User: I have a nanobody designed against a PemK-like protein from Cyanobacteriota.

Target sequence: MTTILPGEFWVAELPFTSGKISKKRPVLVLWLDGQDVVVAAVTSAKPRSRMDIELEDWAASGLRVASTVRLSRLDCLETSLLLGKIGQISPSDAETVKEIWDLEIKPQF

Starting nanobody: DVQLQESGGGLVQAGGSLRLSCAASGSIDAFLDMGWWRQAPGKEREFVARIDYDGTTKLADSVKGRFTISIDSAENTLALQMNRLKPEDTAVYYCFAWNGGDYWGQGTQVTVSS

Predicted structure:
């Protein structure tokens, strides 16, 4: 599977900050830029900030546990680090993500 | 293709303990969600325990306080420690793993005699 689309959930390989061990984690694809993809982290933890969005339709989106999208935790990855498609964000969850993005995701300078 | 293999099942007296292990043919750290399910004769498969990619564990109410799920990265195994076993825990126990696709083991029989 080589096609990656915005709004999809994928398994991504992310290194630890130390660089010693990679860890696999679900991510939400936000947009593509050539060979790169910008993603938001997905966690099973409860929301901890106003930039965290608790997914309503996580099961229909292919996730196995109740999950939260963290718009405060963005990464830019090479597309080769996206290992497999999990599913796609629901329309209603996508609207919620977009609303919070428009409200909260901006430089503070 | 990843294969899961359970071990550690058997016959045990009520009140006893067993430790189940699940080995993966590849690295167990590649899975985002791993757990144990069980099926008694004539019943549907039921959830027992889960550990997810953030390390969060969940146990079925019927086994809370008696069972513990863990990952042993050194041995590349998922484990289920079962203490204070009861006859109603008698079932085939299945290892489950998920990384975008579903993976199931063949199951291991646990029989708890009174």
């Amino acid at each position: 599977m080589t096609t990656i689309l915005p709004g999809e959930f994928w398994v991504a390989e992310l290194p630890f900050t130390s660089g010693k061990i990679s860890k696999k984690r679900p991510v939400l694809v936000l947009w593509l830029d050539g060979q790169d993809v910008v993603v938001a982290a997905v966690t099973s933890a409860k929301p901890r900030s106003r930039m965290d969005i608790e997914l309503e339709d996580w099961a229909a989106s292919g996730l196995r546990v109740a999950s939260t999208v963290r718009l405060s935790r963005l990464d830019c990855l090479e597309t080769s680090l996206l290992l497999g498609k999990i599913g796609q964000i629901s329309p209603s969850d996508a609207e919620t993500v977009k609303e919070i993005w428009d409200l909260e995701i901006k430089p503070q300078f | 293709d990843v294969q899961l293999q359970e071990s550690g099942g058997g016959l045990v007296q009520a009140g006893g303990s067993l430790r189940l292990s699940c080995a993966a043919s590849g690295s167990i750290d590649a899975f985002l969600d791993m757990g144990w399910w069980r099926q008694a004769p004539g019943k549907e498969r039921e959830f027992v325990a889960r550990i997810d990619y953030d390390g969060t564990t969940k146990l079925a109410d019927s086994v809370k306080g008696r069972f513990t799920i863990s990952i042993d990265s050194a041995e590349n195994t998922l484990a289920l420690q079962m203490n204070r076993l009861k006859p109603e825990d008698t079932a085939v126990y299945y290892c489950f793993a998920w990384n975008g696709g579903d993976y199931w083991g063949q199951g291991t029989q646990v029989t708890v005699s009174s």

How does it sit?

Advisor: Structures and binding effects here are all computed predictions, not laboratory measurements. Numbering runs sequentially along each chain, without an antibody scheme.

In the binder's CDR1, Ala30 rests against target Lys24, and Leu32 against target Val11, Lys24, Arg25 and Pro26. In CDR2, Arg50 meets target Val65, while Asp52, Tyr53 and Asp54 gather around target Thr43 and Ser44, with Asp54 also pairing with target Arg25. In CDR3, Trp98 lies against target Leu63, Arg64 and Ile86, and Asp102 pairs with that arginine. This design is the incumbent, the best so far, until one beats it.

User: What would you expect p.Lys58Glu/p.Asp102Glu to do to binding? Binder Lys58 has no steady contact, and Asp102 forms a salt bridge with target Arg64.

Advisor: Probably weaken it. The model cannot place this design confidently. Glutamate keeps the charge at 102, but its extra length may suit the bridge poorly, or the charge reversal at 58 may be responsible.

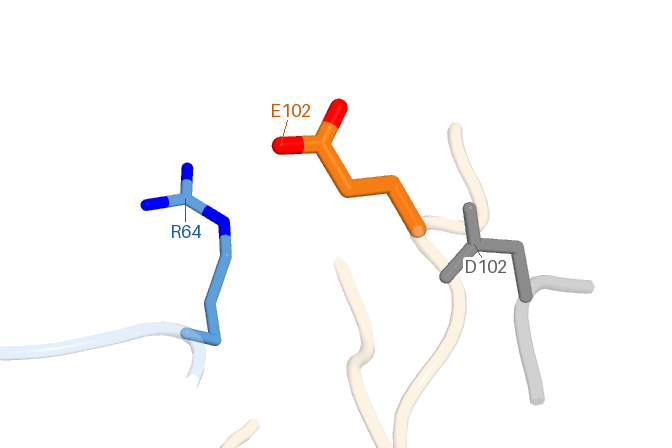
The p.Asp102Glu edit beside target Arg64, with the old side chain gray, the new one orange and target residues blue, as in all close-ups. The close-ups each come from a single predicted structure, whose polar contacts are dashed; the discussion ignores those that don't recur across predictions.

User: Is p.Asp54Val/p.Trp98Tyr predicted to bind more tightly or more loosely? Asp54 bridges to target Arg25 and hydrogen-bonds to target Thr43 and Ser44; Trp98 covers target Leu63, Arg64 and Ile86.

Advisor: More loosely, by prediction, with no reliable pose. Valine offers neither charge nor side-chain hydrogen bonds, and tyrosine has less surface than tryptophan, so either could hurt.

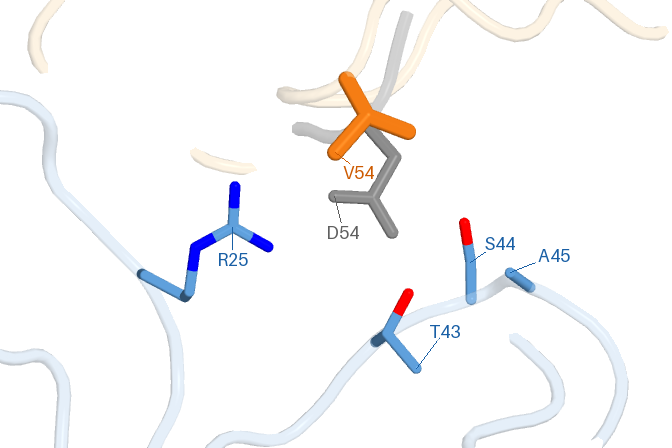
The p.Asp54Val edit, overlaid on the incumbent's pose, near target Arg25, Thr43 and Ser44.

User: I'm considering ordering p.Ala30Val/p.Asp54His. Ala30 touches target Lys24, and Asp54 holds target Arg25, Thr43 and Ser44. Is the prediction better or worse?

Advisor: Worse; predicted binding drops and the placement is uncertain. Histidine lacks the negative charge that complements the target's arginine, a plausible cause, though the bulkier Val30 may contribute.

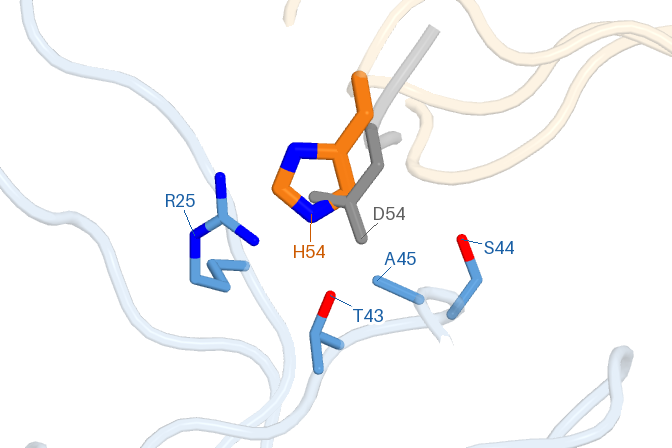
The p.Asp54His edit, overlaid on the incumbent's pose, near target Arg25, Thr43 and Ser44.

User: Is p.Phe96Lys/p.Gly100Asp expected to make the binder less sticky? In CDR3, Phe96 only grazes target Arg64, and Gly100 target Val11 and Ile86.

Advisor: Yes, it is predicted to be less sticky, and no convincing complex emerges. Such faint contacts explain little, but lysine might repel the target's arginine, and aspartate might sit badly near nonpolar side chains.

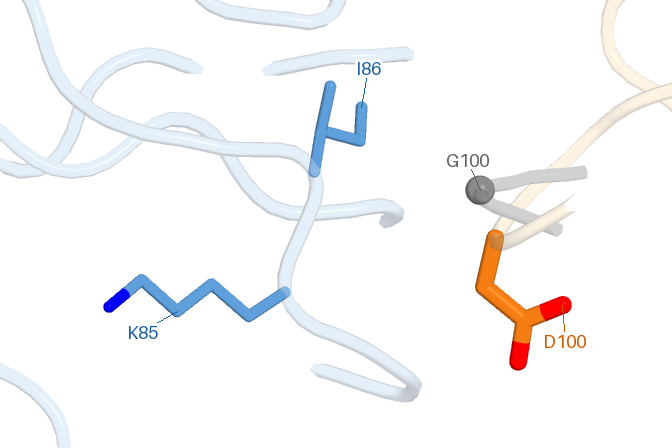
The p.Gly100Asp edit, overlaid on the incumbent's pose, near target Lys85 and Ile86.

User: What should p.Arg50Lys/p.Gly100Lys do? Arg50 leans on target Val65, and Gly100 brushes target Val11 and Ile86.

Advisor: Probably weaken predicted binding; the model finds no pose it trusts. Lysine preserves the charge at 50 but not arginine's flat tip, and at 100 it adds bulk where there may be little room.

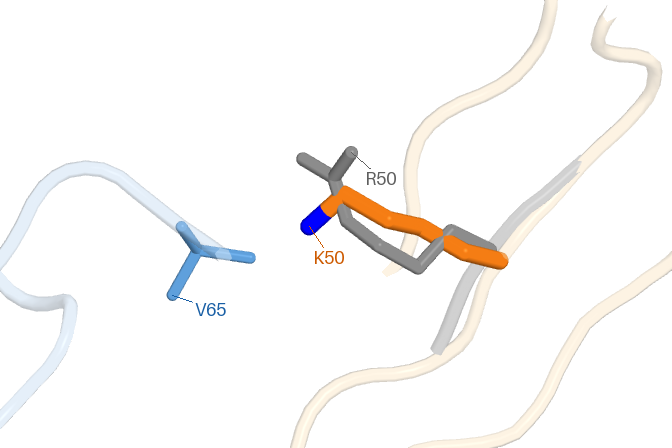
The p.Arg50Lys edit, overlaid on the incumbent's pose, near target Val65.

User: Is p.Arg50Val/p.Gly100Ala modelled as tighter or looser? It replaces the same arginine on target Val65 and glycine near target Ile86.

Advisor: Looser in the prediction, again without a dependable pose. Valine may be too short to reach, or the loop may need glycine's backbone freedom. These paired edits cannot tell us which.

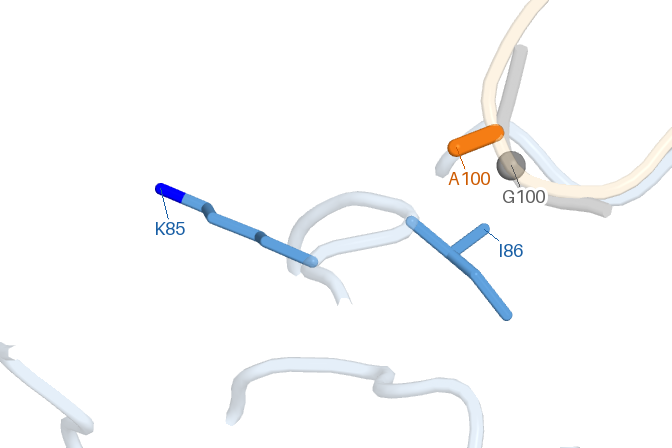
The p.Gly100Ala edit, overlaid on the incumbent's pose, near target Lys85 and Ile86.

User: Would p.Trp98Tyr/p.Asp102Gln be a better or worse order? Both original residues contact target Arg64, and Trp98 also reaches target Leu63 and Ile86.

Advisor: Worse; computed binding falls and the docking is unresolved. A smaller ring and a neutral amide would plausibly loosen both the packing and the charge pairing around that arginine.

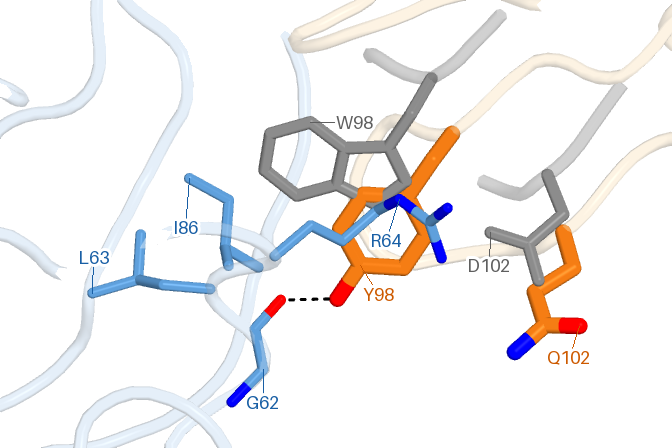
The p.Trp98Tyr/p.Asp102Gln edits near target Leu63, Arg64 and Ile86.

User: Is p.Asp33Gln/p.Phe96Asp predicted to be less sticky? Binder Asp33 skims target Arg64 and Val65, and Phe96 skims the same arginine.

Advisor: Yes, less sticky according to the model, which settles on no clear pose. An acid near the arginine sounds attractive, but losing the aromatic ring may unsettle the base of CDR3. Glutamine's part is unknown.

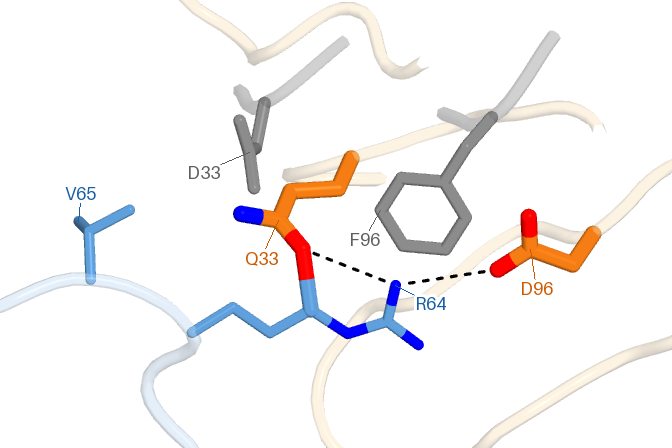
The p.Asp33Gln/p.Phe96Asp edits near target Arg64 and Val65.

User: What do you expect from p.Leu32Glu/p.Gly100Ser? Leu32 nestles against target Val11, Lys24, Arg25 and Pro26, while Gly100 lightly meets target Val11 and Ile86.

Advisor: Weaker binding is expected, with no trustworthy placement. Despite the target's basic residues, the patch under Leu32 may chiefly reward nonpolar packing. Losing the glycine could also matter.

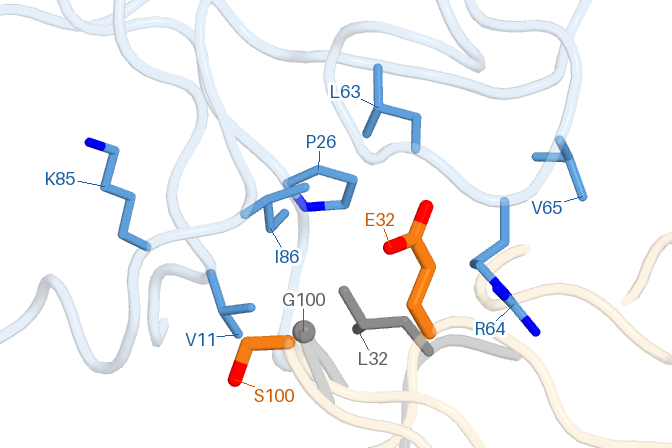
The p.Leu32Glu/p.Gly100Ser edits, overlaid on the incumbent's pose, near target Val11, Pro26 and Ile86.

User: Is p.Asp33Gln/p.Tyr53Phe expected to bind more tightly or loosely? Asp33 grazes target Arg64 and Val65. Tyr53 lies on target Pro26 and Thr43 and hydrogen-bonds to the backbone of target Ser44.

Advisor: More loosely, the model suggests, and the pose is in doubt. Phenylalanine has no side-chain hydrogen-bond donor, which may be the cost, but Gln33 has now appeared in both this and another design predicted to be weaker.

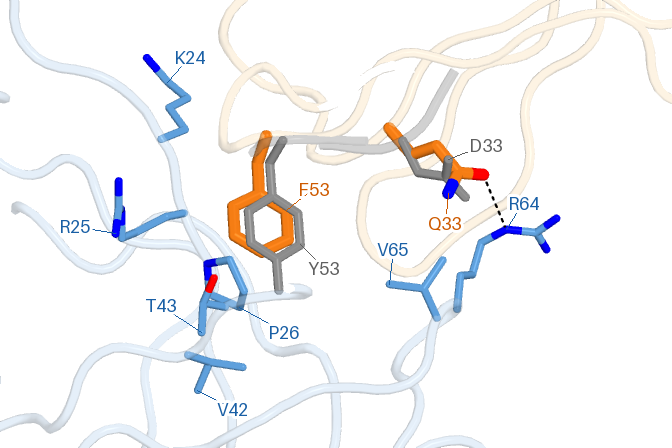
The p.Tyr53Phe/p.Asp33Gln edits near target Pro26, Thr43, Arg64 and Val65.

User: Is p.Asp33Val/p.Thr56Ile better or worse to order? Asp33 just reaches target Arg64 and Val65, and Thr56 just reaches target Ser44.

Advisor: Far better; predicted binding improves greatly, and this becomes the incumbent. Val33 packs against target Val65, and Ile56 against target Ala45. Binder Tyr53 gains packing with target Ser44 and Val65 but loses its backbone hydrogen bond, and Ala30 eases off target Lys24. Turning marginal polar contacts into nonpolar packing probably explains the gain, though neither edit can claim it alone. Both carry forward.

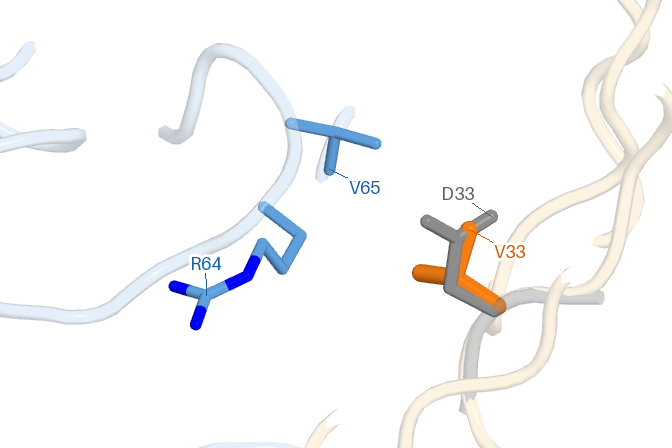
The p.Asp33Val edit near target Arg64 and Val65.

User: Is p.Leu32Val/p.Asp54Ala expected to make that incumbent less sticky? Leu32 now sits on target Val11, Arg25 and Pro26, and Asp54 still engages target Arg25, Thr43 and Ser44.

Advisor: Yes, far less sticky by prediction. Val32 retains only target Pro26, and Ala54 makes no lasting contact. Binder Tyr53 trades its packing on target Thr43, Ser44 and Val65 for contact with target Arg25 and a hydrogen bond to target Val42's backbone. Shortening both side chains seems to remove more than that shift restores.

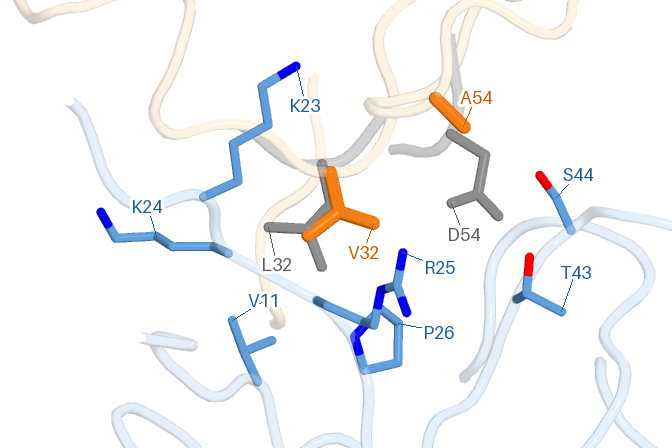
The p.Leu32Val/p.Asp54Ala edits near target Val11, Arg25, Pro26, Thr43 and Ser44.

User: What would p.Asp29Arg/p.Trp98Leu do? Binder Asp29 hardly touches target Lys24, while Trp98 spans target Leu63, Arg64 and Ile86.

Advisor: It is expected to weaken binding greatly, and no credible pose remains. Leucine is hydrophobic but may not replace a broad aromatic face, while Arg29 brings positive charge toward the target's lysine.

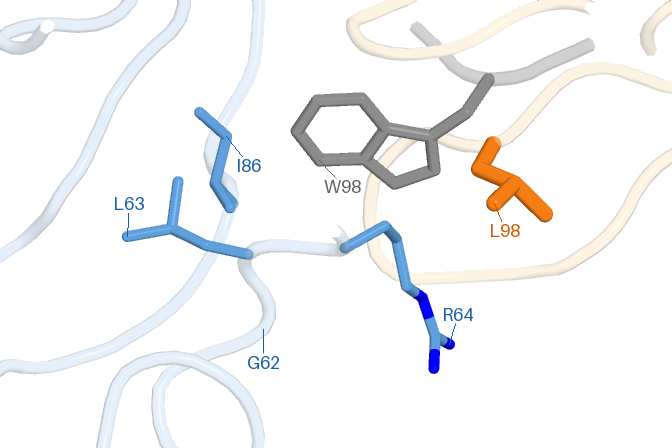
The p.Trp98Leu edit near target Leu63, Arg64 and Ile86.

User: Is p.Met34Val/p.Tyr53Trp modelled as tighter or looser? Met34 has no steady target contact. Tyr53 now contacts target Pro26, Thr43, Ser44 and Val65 and hydrogen-bonds to target Ser67.

Advisor: Tighter in the model, so it is the new incumbent and both edits stay. Trp53 keeps that packing, extends it to target Arg25 and Val42, and hydrogen-bonds to target Val42's backbone instead of target Ser67. The larger ring probably fills the site better. Val34 stays out of contact, though an indirect contribution is possible.

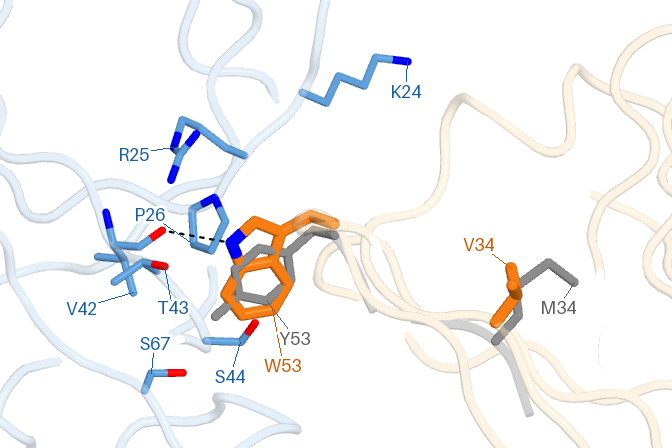
The p.Tyr53Trp/p.Met34Val edits, with target Arg25, Pro26, Val42, Thr43 and Ser67.

User: If I order p.Asp54His/p.Trp98Thr, should I expect better or worse? Asp54 holds target Arg25, Thr43 and Ser44, and Trp98 covers target Leu63, Arg64 and Ile86.

Advisor: Far worse; expected binding drops sharply, with no secure placement. Removing the acid and the large ring together probably undermines both the CDR2 and CDR3 anchors.

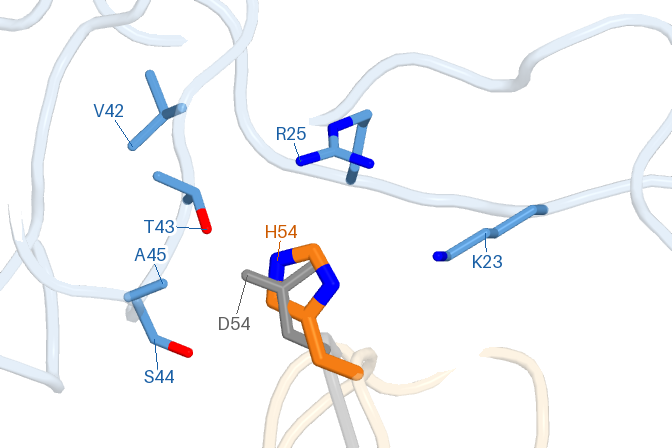
The p.Asp54His edit, overlaid on the incumbent's pose, near target Arg25, Thr43 and Ser44.

User: Is p.Thr57Ile/p.Gly101Asp computed to be less sticky? Neither binder Thr57 nor Gly101 contacts the target consistently.

Advisor: No, it is predicted to be about equally sticky, and the incumbent stays. Neither new side chain engages the target, which probably explains the indifference.

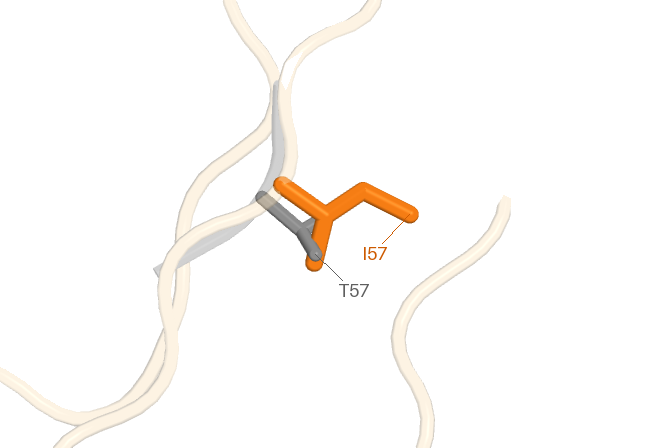
The p.Thr57Ile edit, with no target residue close enough to draw.

User: What do you expect of p.Leu32Phe/p.Asp54Ser? Leu32 rests on target Val11, Lys24, Arg25 and Pro26. Asp54 bridges to target Arg25 and hydrogen-bonds to target Thr43 and Ser44.

Advisor: Weaker binding is predicted. Phe32 touches the same residues as leucine. Ser54 preserves the hydrogen bonds but loses the salt bridge and the packing on target Thr43. That suggests hydrogen bonds alone are insufficient here, although phenylalanine may share the blame.

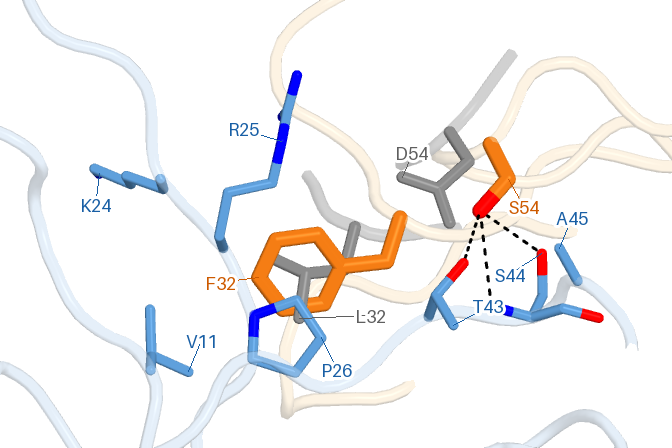
The p.Leu32Phe/p.Asp54Ser edits near target Val11, Arg25, Pro26, Thr43 and Ser44.

User: Is p.Ala30Gly/p.Leu32Phe predicted to bind more tightly or loosely? Ala30 now only brushes target Lys24, and Leu32 lies on target Val11, Lys24, Arg25 and Pro26.

Advisor: Much more loosely, by prediction. Gly30 has no steady contact, Phe32 keeps leucine's partners, and binder Trp53 loses its packing on target Arg25. These modest changes do not fully explain so large a drop. Glycine may loosen CDR1, or phenylalanine may crowd its neighbours.

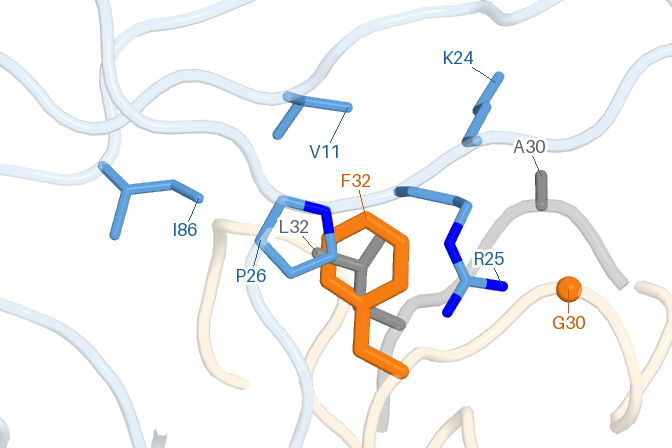
The p.Leu32Phe/p.Ala30Gly edits near target Val11, Lys24, Arg25 and Pro26.

User: Which design is best overall, and what does this target want?

Advisor: The best is the incumbent, p.Asp33Val/p.Met34Val/p.Tyr53Trp/p.Thr56Ile. It has a confidently modelled interface and is predicted to bind far better than the start.

Final sequence: DVQLQESGGGLVQAGGSLRLSCAASGSIDAFLVVGWWRQAPGKEREFVARIDWDGITKLADSVKGRFTISIDSAENTLALQMNRLKPEDTAVYYCFAWNGGDYWGQGTQVTVSS

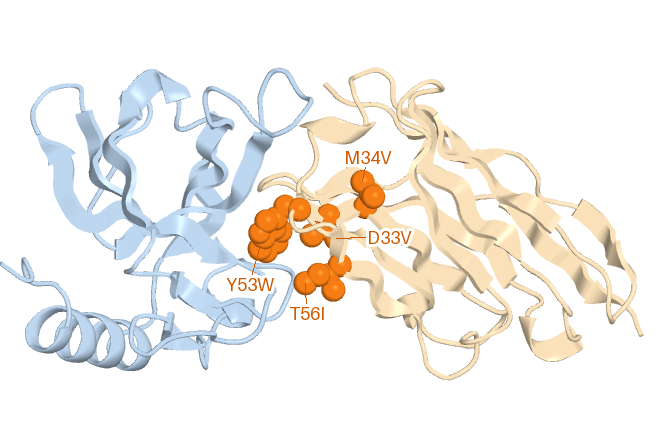
The whole final complex, with the target pale blue, the binder pale orange and side chains that differ from the start as orange spheres.

The predictions favor close nonpolar packing held between acidic anchors. On the binder, that means leucine at 32 against target Val11 and Pro26, valine at 33 against target Val65, and isoleucine at 56 against target Ala45. Tryptophan suits 53, where it combines broad packing with a hydrogen bond to target Val42's backbone, and 98, over target Leu63, Arg64 and Ile86. Aspartates at 54 and 102 pair with target Arg25 and Arg64. Binder Arg50 against target Val65 and Asp52, hydrogen-bonded to target Ser44, complete the interface, though Asp52 is untested.

Since every edit comes paired, single-position lessons remain inferences. Still, the predictions argue against replacing the aspartates at 54 and 102, shrinking Trp98, changing Leu32's size or polarity, or disturbing Arg50, Phe96 and Gly100. They favor adding nonpolar surface where a side chain already comes close to the target, while leaving the salt bridges intact.